The target was a putative Se/S carrier protein-like domain-containing protein from Fusobacteriaceae, possibly a single domain of it. Its binding site comprised one face of a helix and the neighboring strands and loops.

Target sequence: MRSETFCLIAADSTHQIMKLEKLILENNIKVRIIPVPKEVTANCGLSIKFDVSDLKKIKSLIQNDNKKDDFDFCLYNVEKSRLKKQITKI

Starting minibinder, 67 residues: QVPIKVKDVRLLYRYVKERAEKRGNKKAVREAERIKRRNEKHLKSEKYRRKYMLQLIAVAERAFYNQ

Computed backbone of the complex, before any changes:
Amino acid sequence: MRSETFCLIAADSTHQIMKLEKLILENNIKVRIIPVPKEVTANCGLSIKFDVSDLKKIKSLIQNDNKKDDFDFCLYNVEKSRLKKQITKI
Amino acid sequence: QVPIKVKDVRLLYRYVKERAEKRGNKKAVREAERIKRRNEKHLKSEKYRRKYMLQLIAVAERAFYNQ
């Protein structure tokens, strides 16, 4: 029986996604840009995928960098298997 | 599904090209430029904007994410 679990960042704009992806990579955390899944409501079509094990570190990193800009991002947990796809807002 | 805007693919192109340049990855720079030339004529079509986006993401995967 196989399943995959990962986390996703959605943001208000493509610029913000690219800024966040750059920040996370500069801190030596593995992430990648993927198209926003259709189940997620977002203002831009790009999102960031990362390993669940990095959630706490990424949350802290994003919150510290974002204190001045006062923009919103949303975090999601994604569980996929052959029969189900479940996306839960964190 | 979120529509892919012209500004989005242009920003993504610039981002991918600039990162490839910073890393000295000349092959990825040429790939990104080829993808831009192929797709810039078709930016009025959302279908082509999405294809363009996916092609740029593939360059990033080969050049940056799969180190």

The binder's first helix lay against target T14, M18 and E21, its third helix met target R32 to P35 and L46, and its N-terminal loop reached the target loop around C44. All structures were computed rather than measured, so every effect on binding is a prediction. Each mutant was made from the best design so far, called the template, and compared with it.

Relative to the starting template, Y15L/R19Y/N66Y made the predicted interaction much weaker. Binder Y15 had rested against target M18 and hydrogen-bonded to target E21, which also formed a salt bridge with binder R19. Binder N66 had only grazed target R32. The mutant could not be placed reliably, but replacing both partners of E21 on the first helix plausibly contributed.

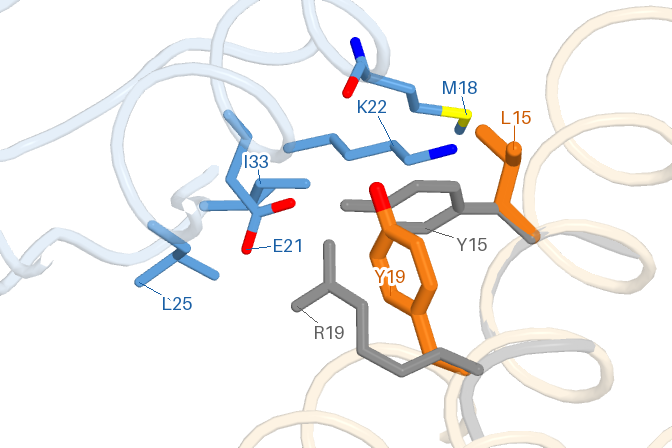
Y15L and R19Y laid onto the template's pose near target M18, E21 and K22, with old side chains gray, new ones orange and target residues blue. Dashes in these pictures mark polar contacts in a single prediction; some don't hold up in repeat predictions, and the text doesn't count them.

With D8Y/L12I, modeled binding dropped sharply. Binder D8 had hydrogen-bonded to target T14, and binder L12 had touched target M18. No dependable pose emerged; a bulky ring may have been a poor substitute for the short carboxylate.

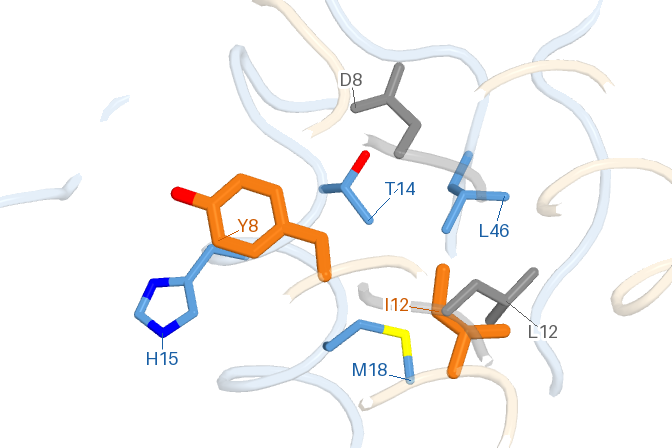
D8Y and L12I beside target T14, H15, M18 and L46.

Predicted affinity for V2A/L12R declined steeply from the template. Binder V2 had nestled against target A42, C44 and G45. Alanine offered less surface there, while arginine brought a charge toward the nonpolar target M18. Either could have hurt, but the mutant's placement was too uncertain to tell.

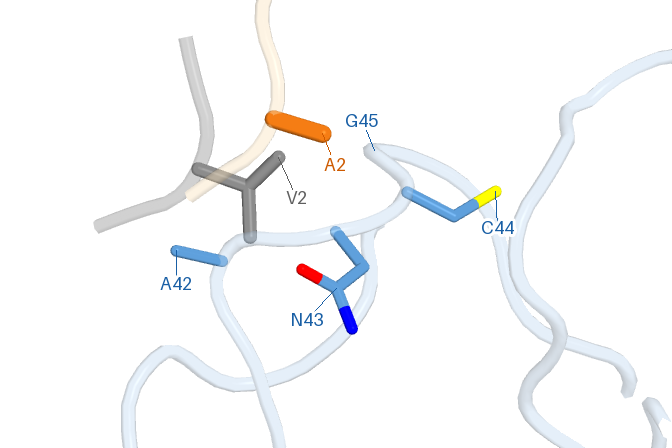
V2A beside the target loop from A42 to G45.

The D8F/R19K/N66G mutant showed much poorer predicted binding and had no reliable pose. Phenylalanine could not reproduce the aspartate's hydrogen bond to target T14. Lysine kept the charge that had paired with target E21, though with different geometry, and glycine may have loosened the binder's end.

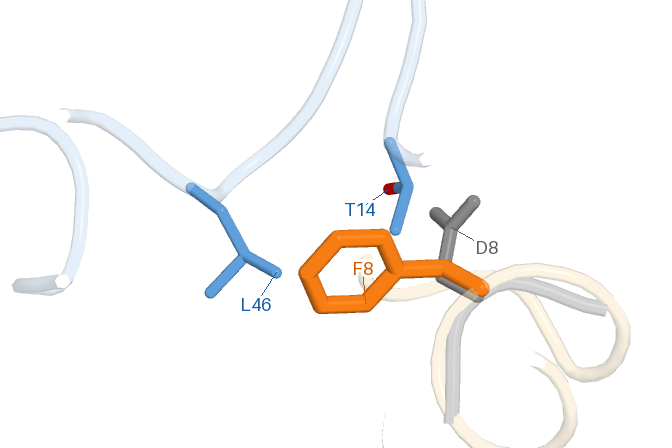
D8F laid onto the template's pose near target T14 and L46.

Relative to the template, L11I/L12F made the predicted interaction neither stronger nor weaker. Binder I11 added target M18 to its contact with T14, and binder F12 reached beyond M18 to target I33 and L46. Binder M53 meanwhile lost target P35, perhaps offsetting the wider packing. Neither mutation was kept.

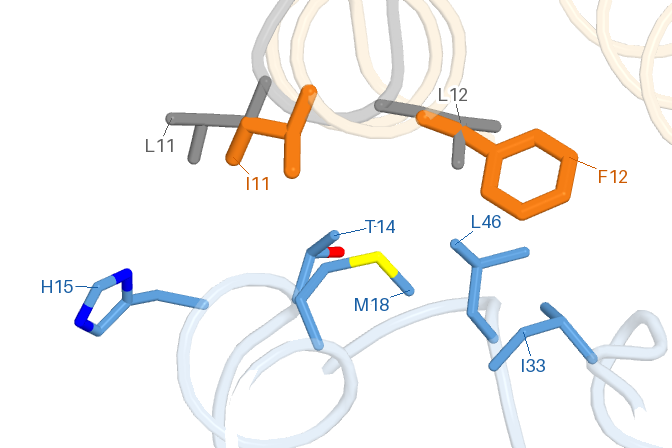
L11I and L12F among target T14, M18, I33 and L46.

When L11M/N66E was tried, modeled binding held steady. Methionine extended binder position 11 from target T14 to H15 and M18, while position 66 gave up its faint contact with target R32. The extra packing brought no evident net benefit, and the starting design remained the template.

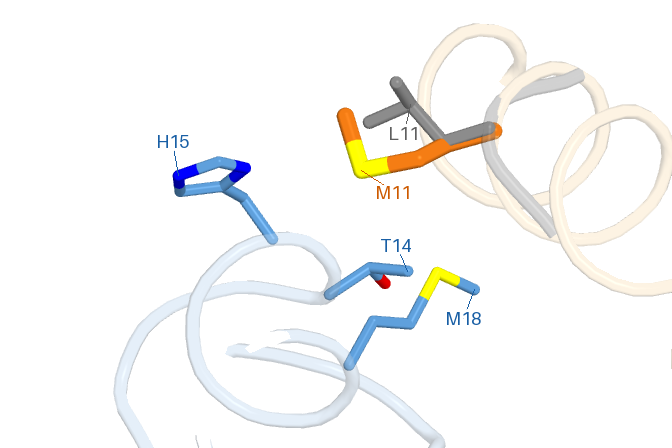
L11M beside target T14, H15 and M18.

Predicted affinity for L12R/Y15A/M53R fell far below the template's. The original side chains had covered target M18, E21, P35 and L46. Without a trustworthy pose, the likely explanation was that removing a ring and adding two charges suited this mostly nonpolar surface poorly.

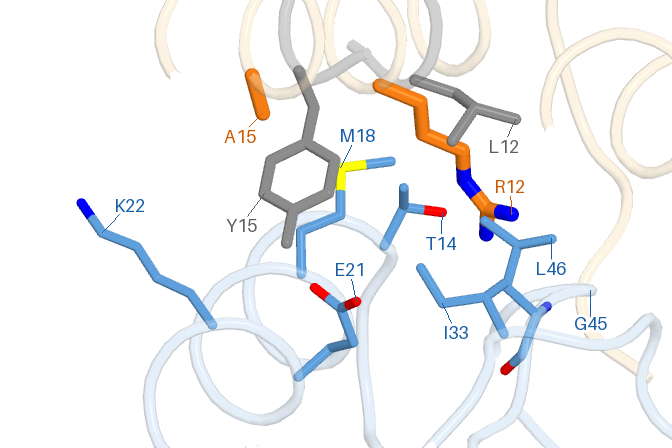
Y15A and L12R laid onto the template's pose near target M18, E21 and L46.

The L11E/M53F/E61D mutant showed better predicted binding and became the template. Binder E11 only brushed target T14, H15 and M18, whereas leucine had packed against T14. Binder F53 kept target L46 and exchanged P35 for G45, and the shorter D61 preserved the salt bridge to target R32. Elsewhere, binder I57 gained target L46, and binder V2 shifted toward target N43. No single mutation could be credited.

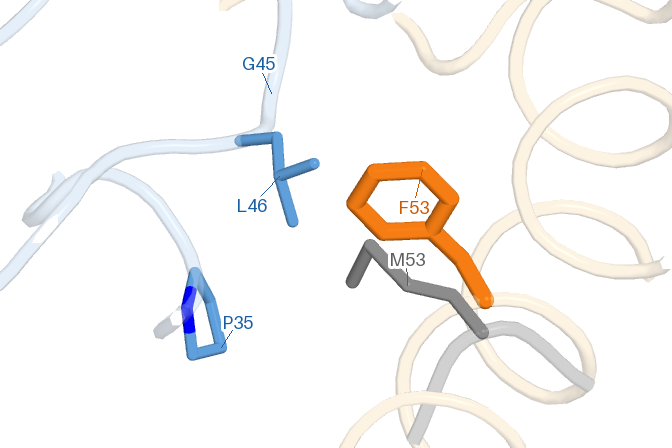
M53F beside target P35, G45 and L46.

Relative to that template, V2P/A60M made the predicted interaction stronger, and both mutations were carried forward. Their partners were unchanged: target N43 and C44 for position 2, and target I33 for position 60. Binder E11 gained a hydrogen bond to target T14, and binder L12 reached target L46. Proline may have stiffened the loop, or methionine filled space better than alanine.

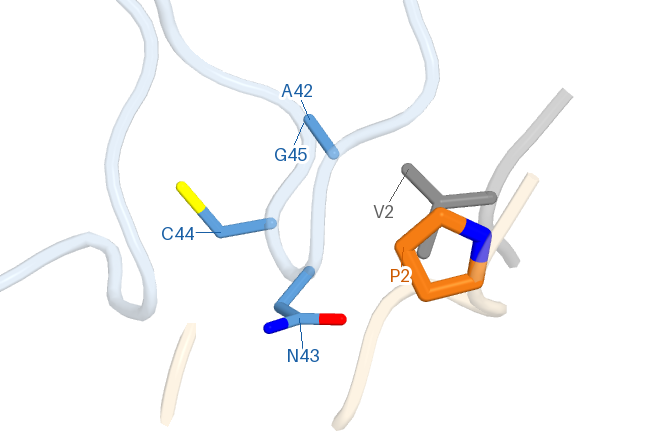
V2P beside target A42, N43, C44 and G45.

With Y15Q/L54I, modeled binding dropped. Binder Q15 still touched target M18 but hydrogen-bonded to target K22 in place of E21. Binder I54 barely reached target P35, against which leucine had packed, and binder P2 moved from target N43 and C44 to V36. The new contacts apparently did not repay these losses.

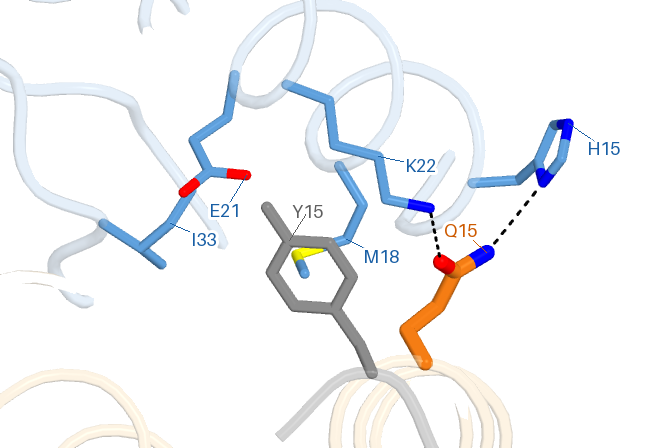
Y15Q beside target M18, E21 and K22.

Predicted affinity for D8S/E11L declined from the template. Serine kept the hydrogen bond to target T14 but lost the accompanying packing. Leucine gave up the glutamate's hydrogen bond to T14 and only skimmed target M18. This suggested that the acidic pair suited that end of the target helix better.

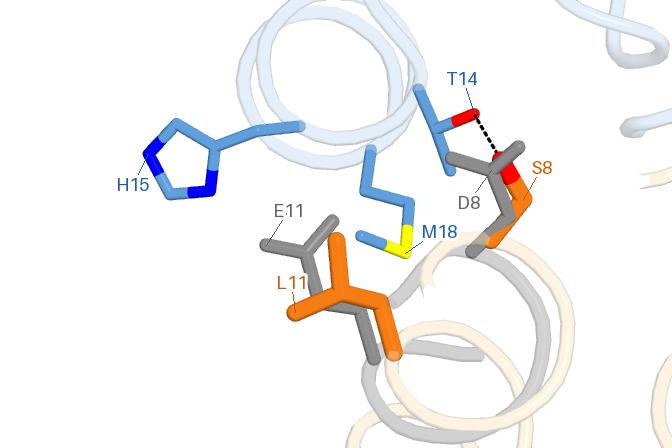
D8S and E11L near target T14, H15 and M18.

The K5R/Y48K/L54Y mutant showed essentially unchanged predicted binding and was not kept. Binder positions 5 and 48 had no persistent target contact before or after, and Y54 lay against target P35 as leucine had. The salt bridge from binder D61 to target R32 disappeared, hinting that it was dispensable in this setting.

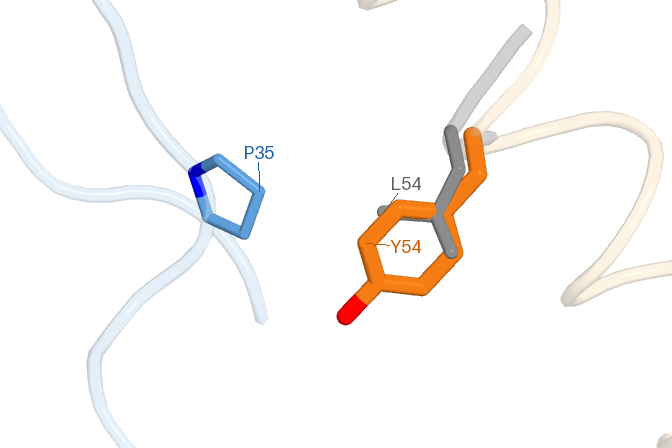
L54Y beside target P35.

Relative to the template, I4L/L12M made the predicted interaction much weaker. Binder position 4 still only grazed target G45, while M12 made glancing contact with target M18 and L46 where leucine had packed against L46. Binder L54 also lost target P35, and binder Y65 its packing against target I33. These modest shifts did not fully explain so large a decline.

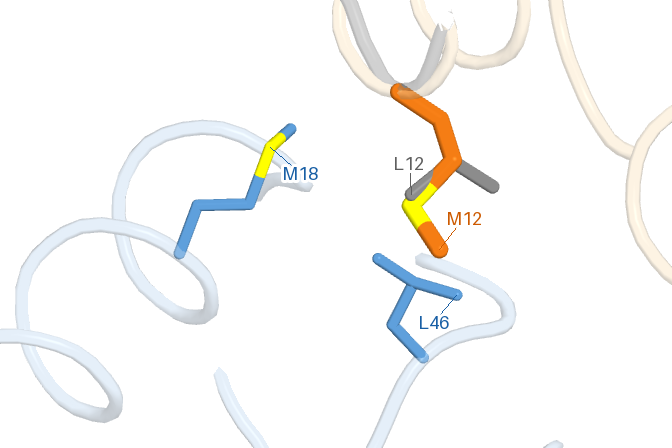
L12M near target M18 and L46.

When D61Y/Y65W was tried, modeled binding fell sharply. Binder D61 had paired with target R32, while binder Y65 had packed there and hydrogen-bonded to target E21 and the backbone of I33. No reliable pose resulted. Two larger side chains may have disrupted this link between the target's helix and strand.

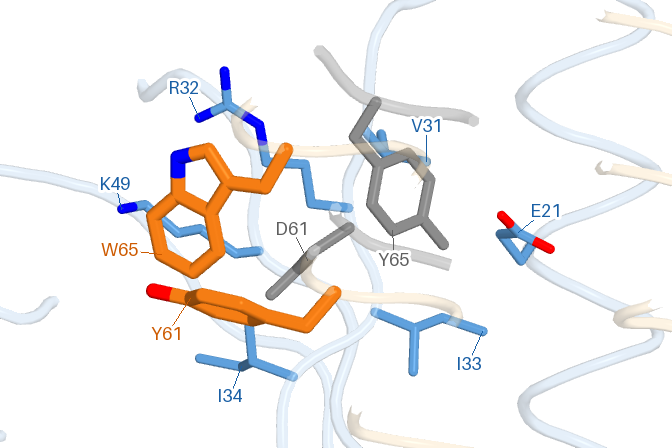
D61Y and Y65W near target E21, R32, I33 and I34.

Predicted affinity for D8Q/Y65W declined greatly from the template. Binder Q8 lost target T14 and barely met G45. Binder W65 kept a hydrogen bond to target E21 but bonded to the backbone of target V31 instead of I33, and binder P2 lost target N43 and C44. Either mutation could have been responsible, since both displaced hydrogen bonds.

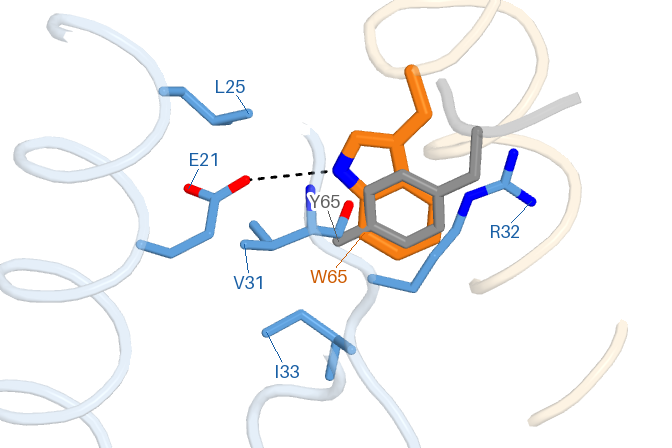
Y65W beside target E21, V31, R32 and I33.

The K7E/F53M mutant showed better predicted binding and became the template. Binder position 7 made no lasting target contact in either form. The restored M53 touched target L46 without phenylalanine's contacts to T14 and G45. Binder E11 moved its hydrogen bond from target T14 to H15 and packed against H15 and M18. That rearrangement or the charge reversal may have helped; phenylalanine was evidently not required.

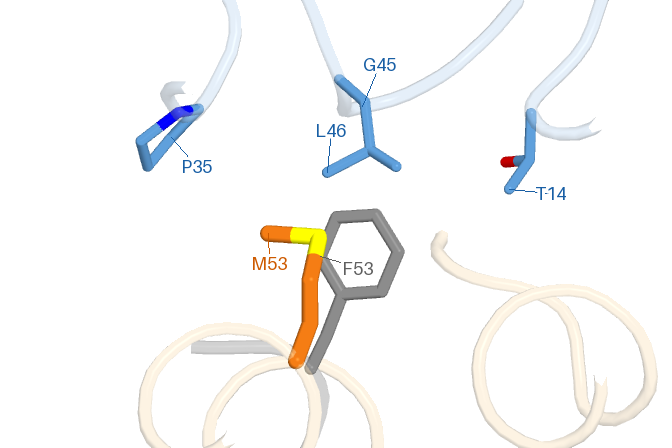
F53M among target T14, P35, G45 and L46.

Relative to this template, L12I/I57Q made the predicted interaction weaker. Binder I12 spread from target M18 to T14 and L46. Binder Q57 kept target P35 and L46, added I34 and hydrogen-bonded to the backbone of I33, but binder Y15 lost its bond to the backbone of target M18 and its packing against E21. Burying a polar amide may have cost more than the new bond returned.

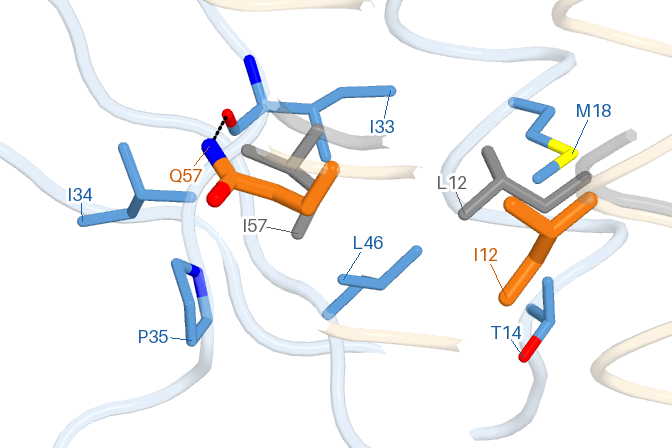
L12I and I57Q among target M18, I33, P35 and L46.

The best design overall was therefore the K7E/F53M mutant, which differed from the start by V2P/K7E/L11E/A60M/E61D. It was predicted to bind far better than the start, with a confidently modeled interface.

Final sequence: QPPIKVEDVRELYRYVKERAEKRGNKKAVREAERIKRRNEKHLKSEKYRRKYMLQLIAVMDRAFYNQ

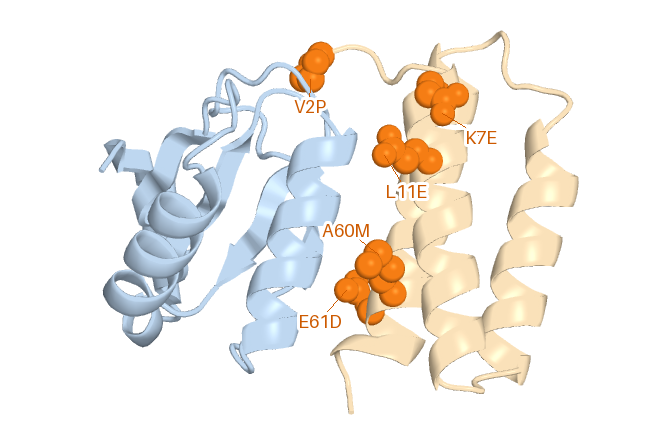
The final complex, with the target pale blue, the binder pale orange and the side chains changed by V2P/K7E/L11E/A60M/E61D as orange spheres.

The predictions favored a nonpolar center, with binder L12 against target M18 and binder M53, L54 and I57 covering target P35 and L46. Beside it, they favored tyrosines at binder positions 15 and 65 and arginine at 19, all engaging target E21, with the tyrosines also bonding to the target backbone. Acidic side chains suited the edges, where binder D8, E11 and D61 met target T14, H15 and R32, respectively. Proline at binder position 2 suited the target loop around N43. Positions 11, 53 and 54 accepted some variety.

The predictions disfavored mutants that replaced binder D8, Y15 or Y65, or put charged or polar side chains at positions 12, 53 or 57. Even isoleucine and methionine at position 12 appeared only in poorer mutants, although phenylalanine was tolerated. Because every mutation came with others, these preferences remained inferences, but keeping the polar anchors around a nonpolar center generally served predicted binding better than simply adding contacts.